User: The target is a KTSC domain protein from Clostridiaceae.

Target sequence: MKMINISTGNIVSIGYDESRKVLRVKLKNSTYEYNRVPKNILRDFLNDLNKTKFYNSIIRHFYSVHKVR

Starting antibody Fv, numbered sequentially along each chain: VH: QVQLVQSGAEVKKPGASVKVSCRASGYTVTDSSISWVRQAPGQGLEWMGWIFPDDGGTDYSQKLQGRVTMTTDTSTNTVYMELRTLQSDDTAVYYCARGPDNTNPSSDPGGMGVWGQGTTVTVSS VL: DVVMTQSPLSLPVTLGQPASISCRSSQSLLNVLGYQMLNWFQQGPGQSPRRLIYKASDRSSGVPDRFSGSGSGTDFTLKISRVEAEDVGVYYCMQALQVPYTFGGGTKVEIK

Predicted structure:
């Protein structure tokens, strides 16, 4: 999974597996994977001017998650 | 049964700080966000901010930015809200409220269906 | 910040009759997932708020079906089909589209 540097707030980088529809979010001390994230939601996330707000209000509240490490 | 149990009432002088606790039971506190909402006497509800206990991420209302800090103690399944530099217009009942379940958000995507009992904070000289 | 405007501020009602509360937002509450991010709460005297409705029209578990929510965009309505004595209290709408979350000013429902 290729990771894109974001470096805003607690978010260090993000990656997306299109075939599994899994969004990986690397934070400063942990990494999480969000399930069933559509590609259009990823695009909206990457284009949002306030990525921290998008992450907290959309990704974390609407998609199931597991900790990778 | 999911519950949020808050610490007891506080009386403070202007300039002091208050730290209110919100203990989760019936679920693991890292499974959802926690919002804090306050209500001044005879007034409506005001959202103060939220914390995501799994990574400590926070957003605060602009009005309170710089005076409020929210933290988590996962060993006690508890979230804290600290408000500094208190003034008389900070007198209110302070509530915590549970956000959607991060492990199963489709079960209650709206969140804020579970509220603590409230903590009265009185700021008087 | 999204401004939420409720009307009426006070609503005296007759037992067994319908009641309606309006909530308007300064911008659309439709999110990128297609949900209308509008919640309704009831607060009885001396009590914590209780969520009645989320996503504009979804009833919370344990909330009687005499409560219904409707609306989209900027205009939302809470209806009580037949008011009962336990329905007294203050009703708040809240937008959950973006932080800071904001509440309407409240509607006090009383039995006349």

Advisor: Every structure and outcome here is computed, and none is measured.

User: What does VH G57->M do?

Advisor: Predicted binding is stronger, and this variant becomes the parent. Glycine in CDR-H2 only grazes target N10, whereas methionine rests against both N10 and L27. The added nonpolar contact probably outweighs a lost hydrogen bond between VH D59 and target N56.

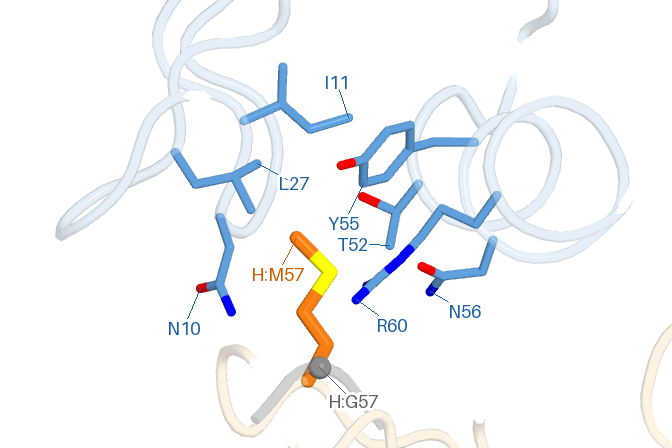
VH G57->M near target N10 and L27, with the old residue gray, the new one orange and the target's residues blue. These views use one predicted model apiece and draw its polar contacts as dashes; the discussion ignores those that don't recur across predictions.

User: And VH S33->D?

Advisor: Predicted binding is about the same, so the parent stays. Either side chain at this CDR-H1 position hydrogen-bonds to target H61. VH D54 gains a hydrogen bond to target Y32, perhaps offset by VH F52 leaving target H61 and VH N102 leaving target V65.

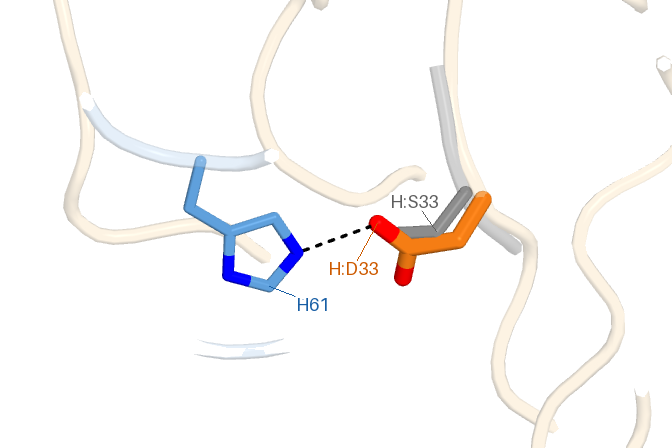
VH S33->D beside target H61.

User: What about VL Y101->E?

Advisor: It weakens predicted binding. The CDR-L3 tyrosine brushes target H61, while glutamate makes no lasting contact. VH N102 also loses target V65, although VH D59 regains its bond to target N56. The ring may help support the neighboring loops.

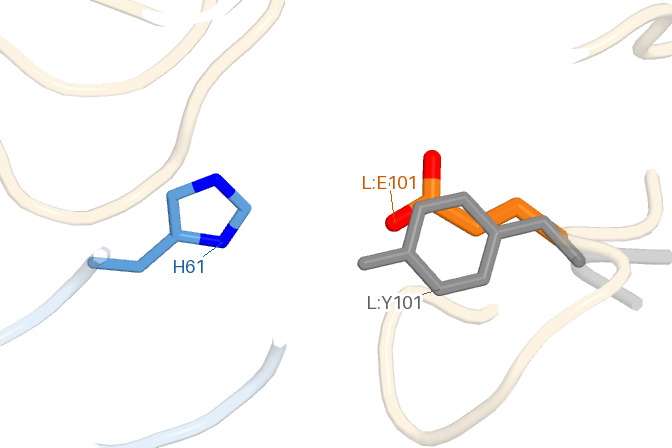
VL Y101->E near target H61.

User: How does VH D59->Y / VL Y35->E fare?

Advisor: Predicted binding is much weaker. In the parent, VH D59 has no stable partner, and VL Y35 in CDR-L1 lies against target F62. The variant cannot be placed reliably. A charge beside that hydrophobic ring may be costly, but either mutation could be responsible.

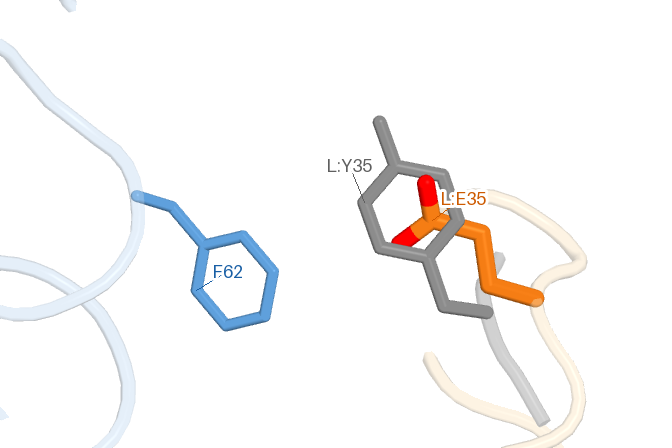
VL Y35->E by target F62, overlaid on the parent's pose.

User: And VH P109->L / VL Y101->L?

Advisor: The pair gives far weaker predicted binding. VH P109 in CDR-H3 lightly touches target F62 in the parent, as VL Y101 does target H61. These slight contacts hardly explain the loss, and the new arrangement is uncertain.

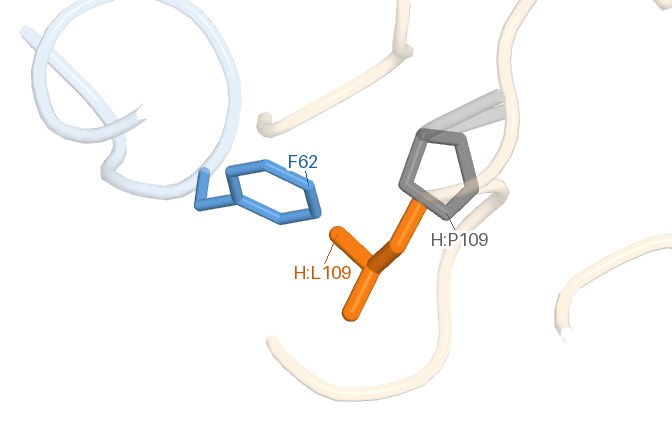
VH P109->L near target F62.

User: What happens with VH F52->I / VH N102->W?

Advisor: Predicted binding weakens sharply. The parent's VH F52 meets target N56, R60 and H61, and VH N102 meets target V65. No dependable pose emerges, so losing a flat ring in CDR-H2 and crowding CDR-H3 are only possible causes.

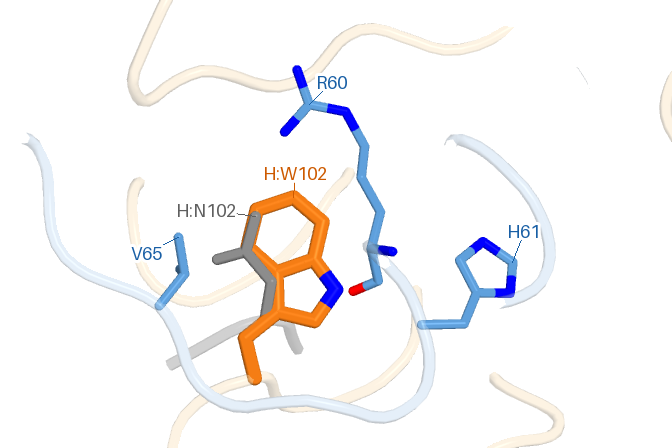
VH N102->W near target R60, H61 and V65.

User: What about VH W50->Q / VH F52->W?

Advisor: Binding is predicted to be much weaker. The original CDR-H2 rings together cover target N56, S57, R60 and H61. Making one position polar and enlarging the other may spoil that fit, though the new contacts are unresolved.

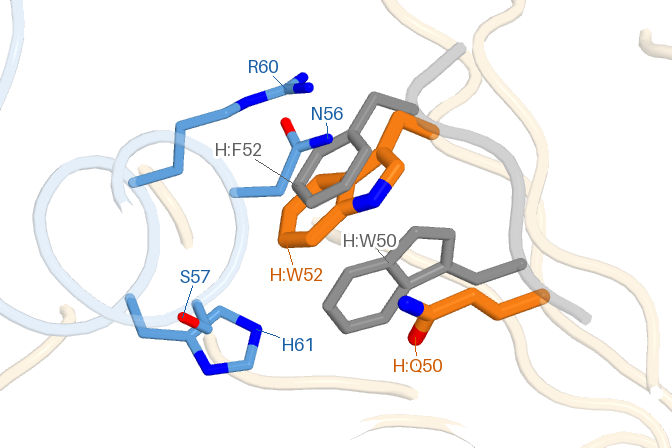
VH W50->Q / VH F52->W with target N56, S57, R60 and H61.

User: And VH P100->T / VL Y35->S?

Advisor: Predicted binding is far weaker. In the parent, VH P100 touches target H61 and VL Y35 touches target F62. Small polar replacements plausibly cover these rings less well, but there is no trustworthy pose to confirm it.

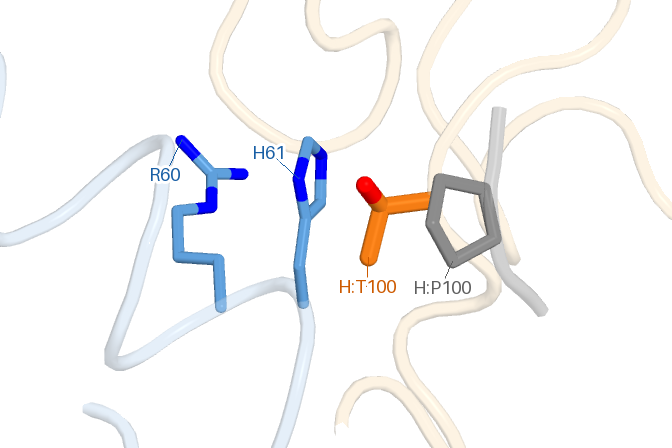
VH P100->T near target R60 and H61, overlaid on the parent's pose.

User: How about VH N102->L / VH S106->R?

Advisor: Predicted binding strengthens, and both CDR-H3 mutations are carried forward. VH position 102 trades target V65 for H61. VH S106 has no regular partner, while the arginine approaches target R36, a like charge that hardly explains a gain. VH D54 switches its salt bridge from target R60 to K67, and both VH D54 and D55 gain hydrogen bonds to target Y32. That polar network may account for the improvement, but neither mutation is isolated.

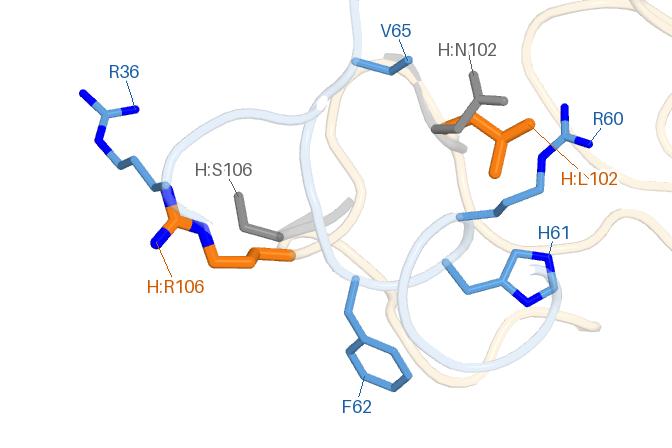
VH N102->L / VH S106->R with target R36, R60, H61 and V65.

User: What does VH S33->D / VL Q98->E do?

Advisor: It gives stronger predicted binding and becomes the parent. VH position 33 keeps its hydrogen bond to target H61, and VL position 98 in CDR-L3 has no persistent contact before or after. The backbone of neighboring VL V99 gains a hydrogen bond to target K53, and VH L102 shifts from target H61 to R60. Meanwhile, VH F52 loses target H61 and VH D59 loses target N56. VH S33->D alone is neutral in an earlier parent, so the gain may depend on the glutamate or on the changed surroundings.

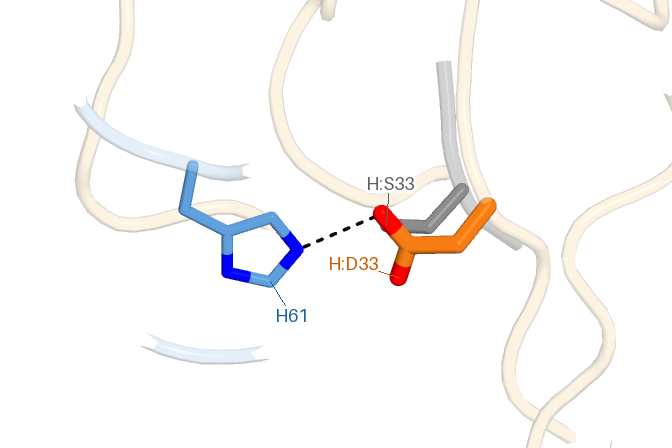
VH S33->D with target H61.

User: And VH P100->L / VL Y35->F?

Advisor: Predicted binding is much weaker. VH position 100 still touches target H61, and VL position 35 still touches target F62, so the contacts do not explain it. Proline's rigidity or tyrosine's hydroxyl may matter.

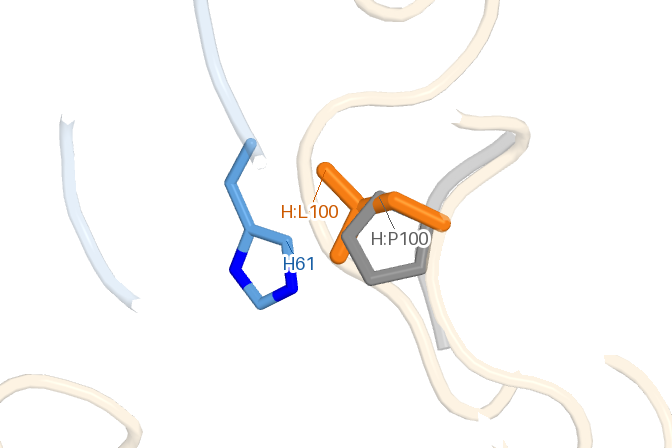
VH P100->L beside target H61.

User: What about VH P105->D?

Advisor: This mutation greatly weakens predicted binding. The CDR-H3 proline lies along target H61, F62, Y63 and S64, and aspartate holds none of them. VH M57 also loses target Y55, while VL L33 picks up target I58. A rigid nonpolar ring probably suits this aromatic loop better than a charge that prefers water.

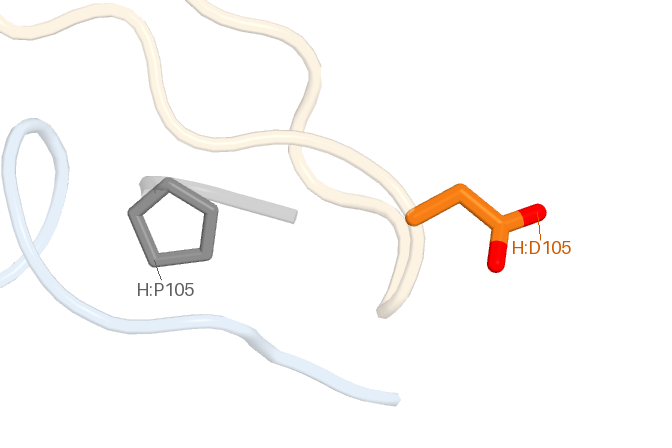
VH P105->D, with the parent overlaid on the variant's pose and no target residue near enough to draw.

User: How does VH D59->R / VH P100->L turn out?

Advisor: Much weaker binding is predicted. In the parent, VH D59 skims target K53 and VH P100 sits against target H61, but the variant's placement is uncertain. Arginine might repel the lysine, or leucine might reshape CDR-H3.

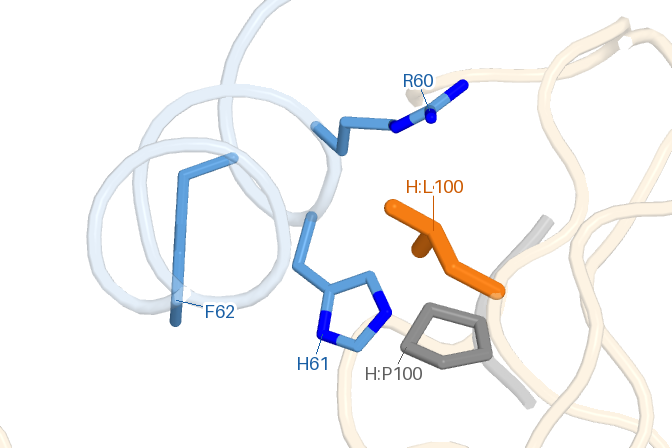
VH P100->L near target R60, H61 and F62, overlaid on the parent's pose.

User: And VH L102->K?

Advisor: Predicted binding becomes far weaker. Leucine leans on target R60, whereas lysine reaches target V65 and puts a positive charge near R60. VH D54 and D55 lose their hydrogen bonds to target Y32, and the VH D54 salt bridge returns from target K67 to R60. Repulsion plausibly unsettles this network.

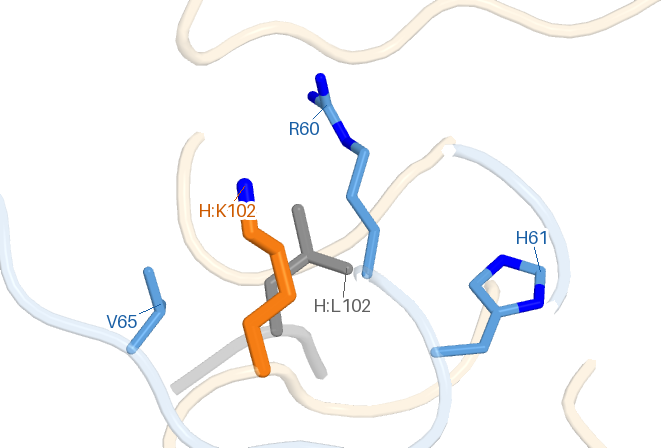
VH L102->K with target R60, H61 and V65.

User: What comes of VL Y35->T / VL L97->F?

Advisor: Predicted binding is weaker. Threonine keeps the contact with target F62, but phenylalanine in CDR-L3 loses leucine's faint touch on target S57. VH D55 also fits less closely against target Y32. The smaller threonine may cover target F62 less fully, though the two effects cannot be separated.

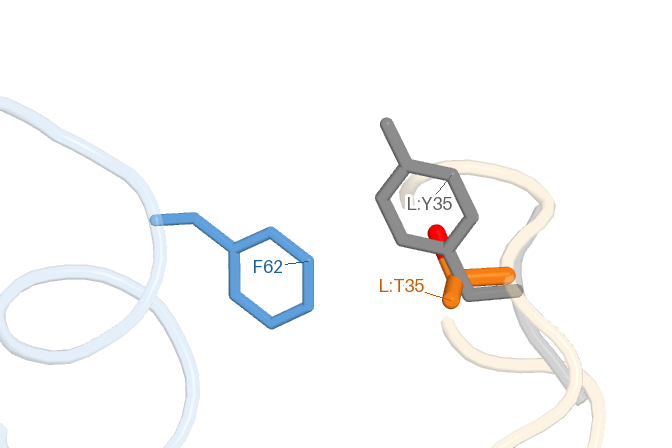
VL Y35->T beside target F62.

User: What about VH F52->L / VH D54->I?

Advisor: This pair leaves predicted binding much weaker. The parent's VH F52 contacts target N56 and R60, while VH D54 bonds to target Y32 and K67. The new pose is unreliable, but isoleucine's side chain can form neither a hydrogen bond nor a salt bridge, which may contribute.

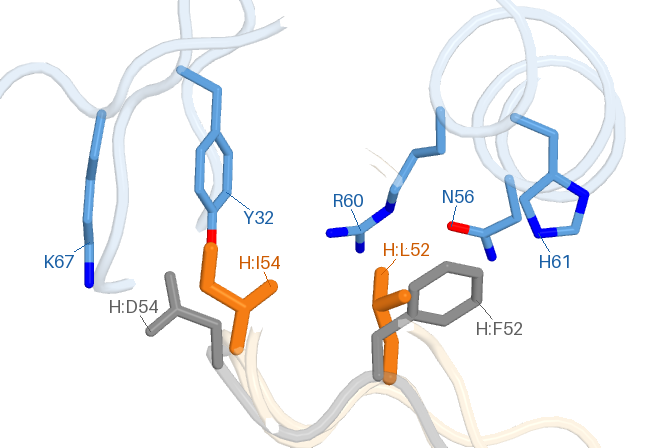
VH F52->L / VH D54->I near target Y32, N56, R60 and K67, overlaid on the parent's pose.

User: And VH F52->Y / VH P105->I?

Advisor: Predicted binding weakens greatly. The parent's phenylalanine meets target N56 and R60, and its proline spans target H61 through S64. An added hydroxyl or a branched replacement for proline could disturb these fits, but the variant's contacts remain unknown.

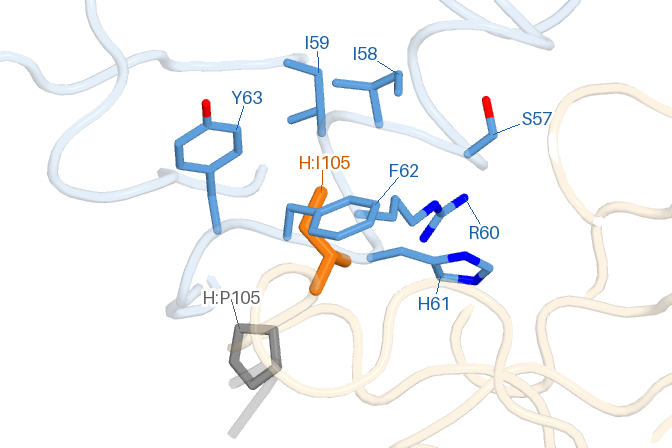
VH P105->I near target H61, F62 and Y63, overlaid on the parent's pose.

User: Which design is best overall, and what does this target want?

Advisor: The best carries VH S33->D / VH G57->M / VH N102->L / VH S106->R / VL Q98->E. Its predicted binding is much stronger than the starting design's, and its interface is modelled with confidence.

Final sequences: VH: QVQLVQSGAEVKKPGASVKVSCRASGYTVTDSDISWVRQAPGQGLEWMGWIFPDDGMTDYSQKLQGRVTMTTDTSTNTVYMELRTLQSDDTAVYYCARGPDLTNPRSDPGGMGVWGQGTTVTVSS VL: DVVMTQSPLSLPVTLGQPASISCRSSQSLLNVLGYQMLNWFQQGPGQSPRRLIYKASDRSSGVPDRFSGSGSGTDFTLKISRVEAEDVGVYYCMQALEVPYTFGGGTKVEIK

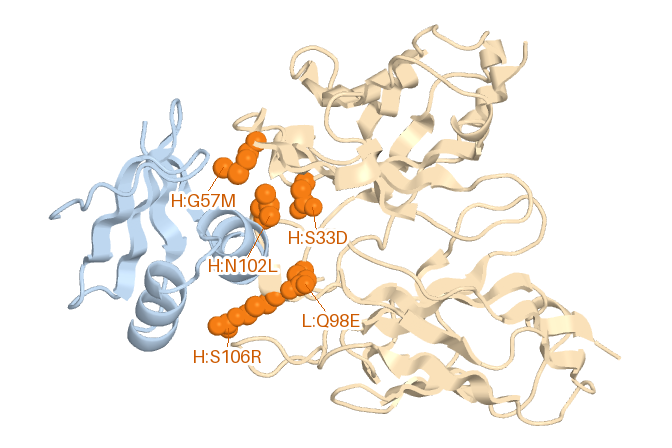
The final complex, with the target pale blue, the binder pale orange and the mutated side chains as orange spheres.

The predictions favor nonpolar cover for target H61 through S64, supplied by prolines at VH 100, 105 and 109 and by VL L33, Y35 and M37 around target F62. Among these, VH P105 has the clearest individual support. VH D33 hydrogen-bonds to target H61, as serine also can.

In CDR-H2, they favor aromatic VH W50 and F52 by target N56, methionine at VH 57 against target N10, L27 and Y55, and acidic VH D54 and D55 facing target Y32, K67 and R60. Uncharged VH L102 suits the spot beside target R60. On the light chain, VL V32 covers target F54 and I58, and the VL V99 backbone bonds to target K53.

The predictions disfavor lysine at VH 102, aspartate at VH 105 and glutamate at VL 101. Every variant replacing VH F52, VH P100 or VL Y35 also has weaker predicted binding, so these are best kept, although that evidence comes only from paired mutations.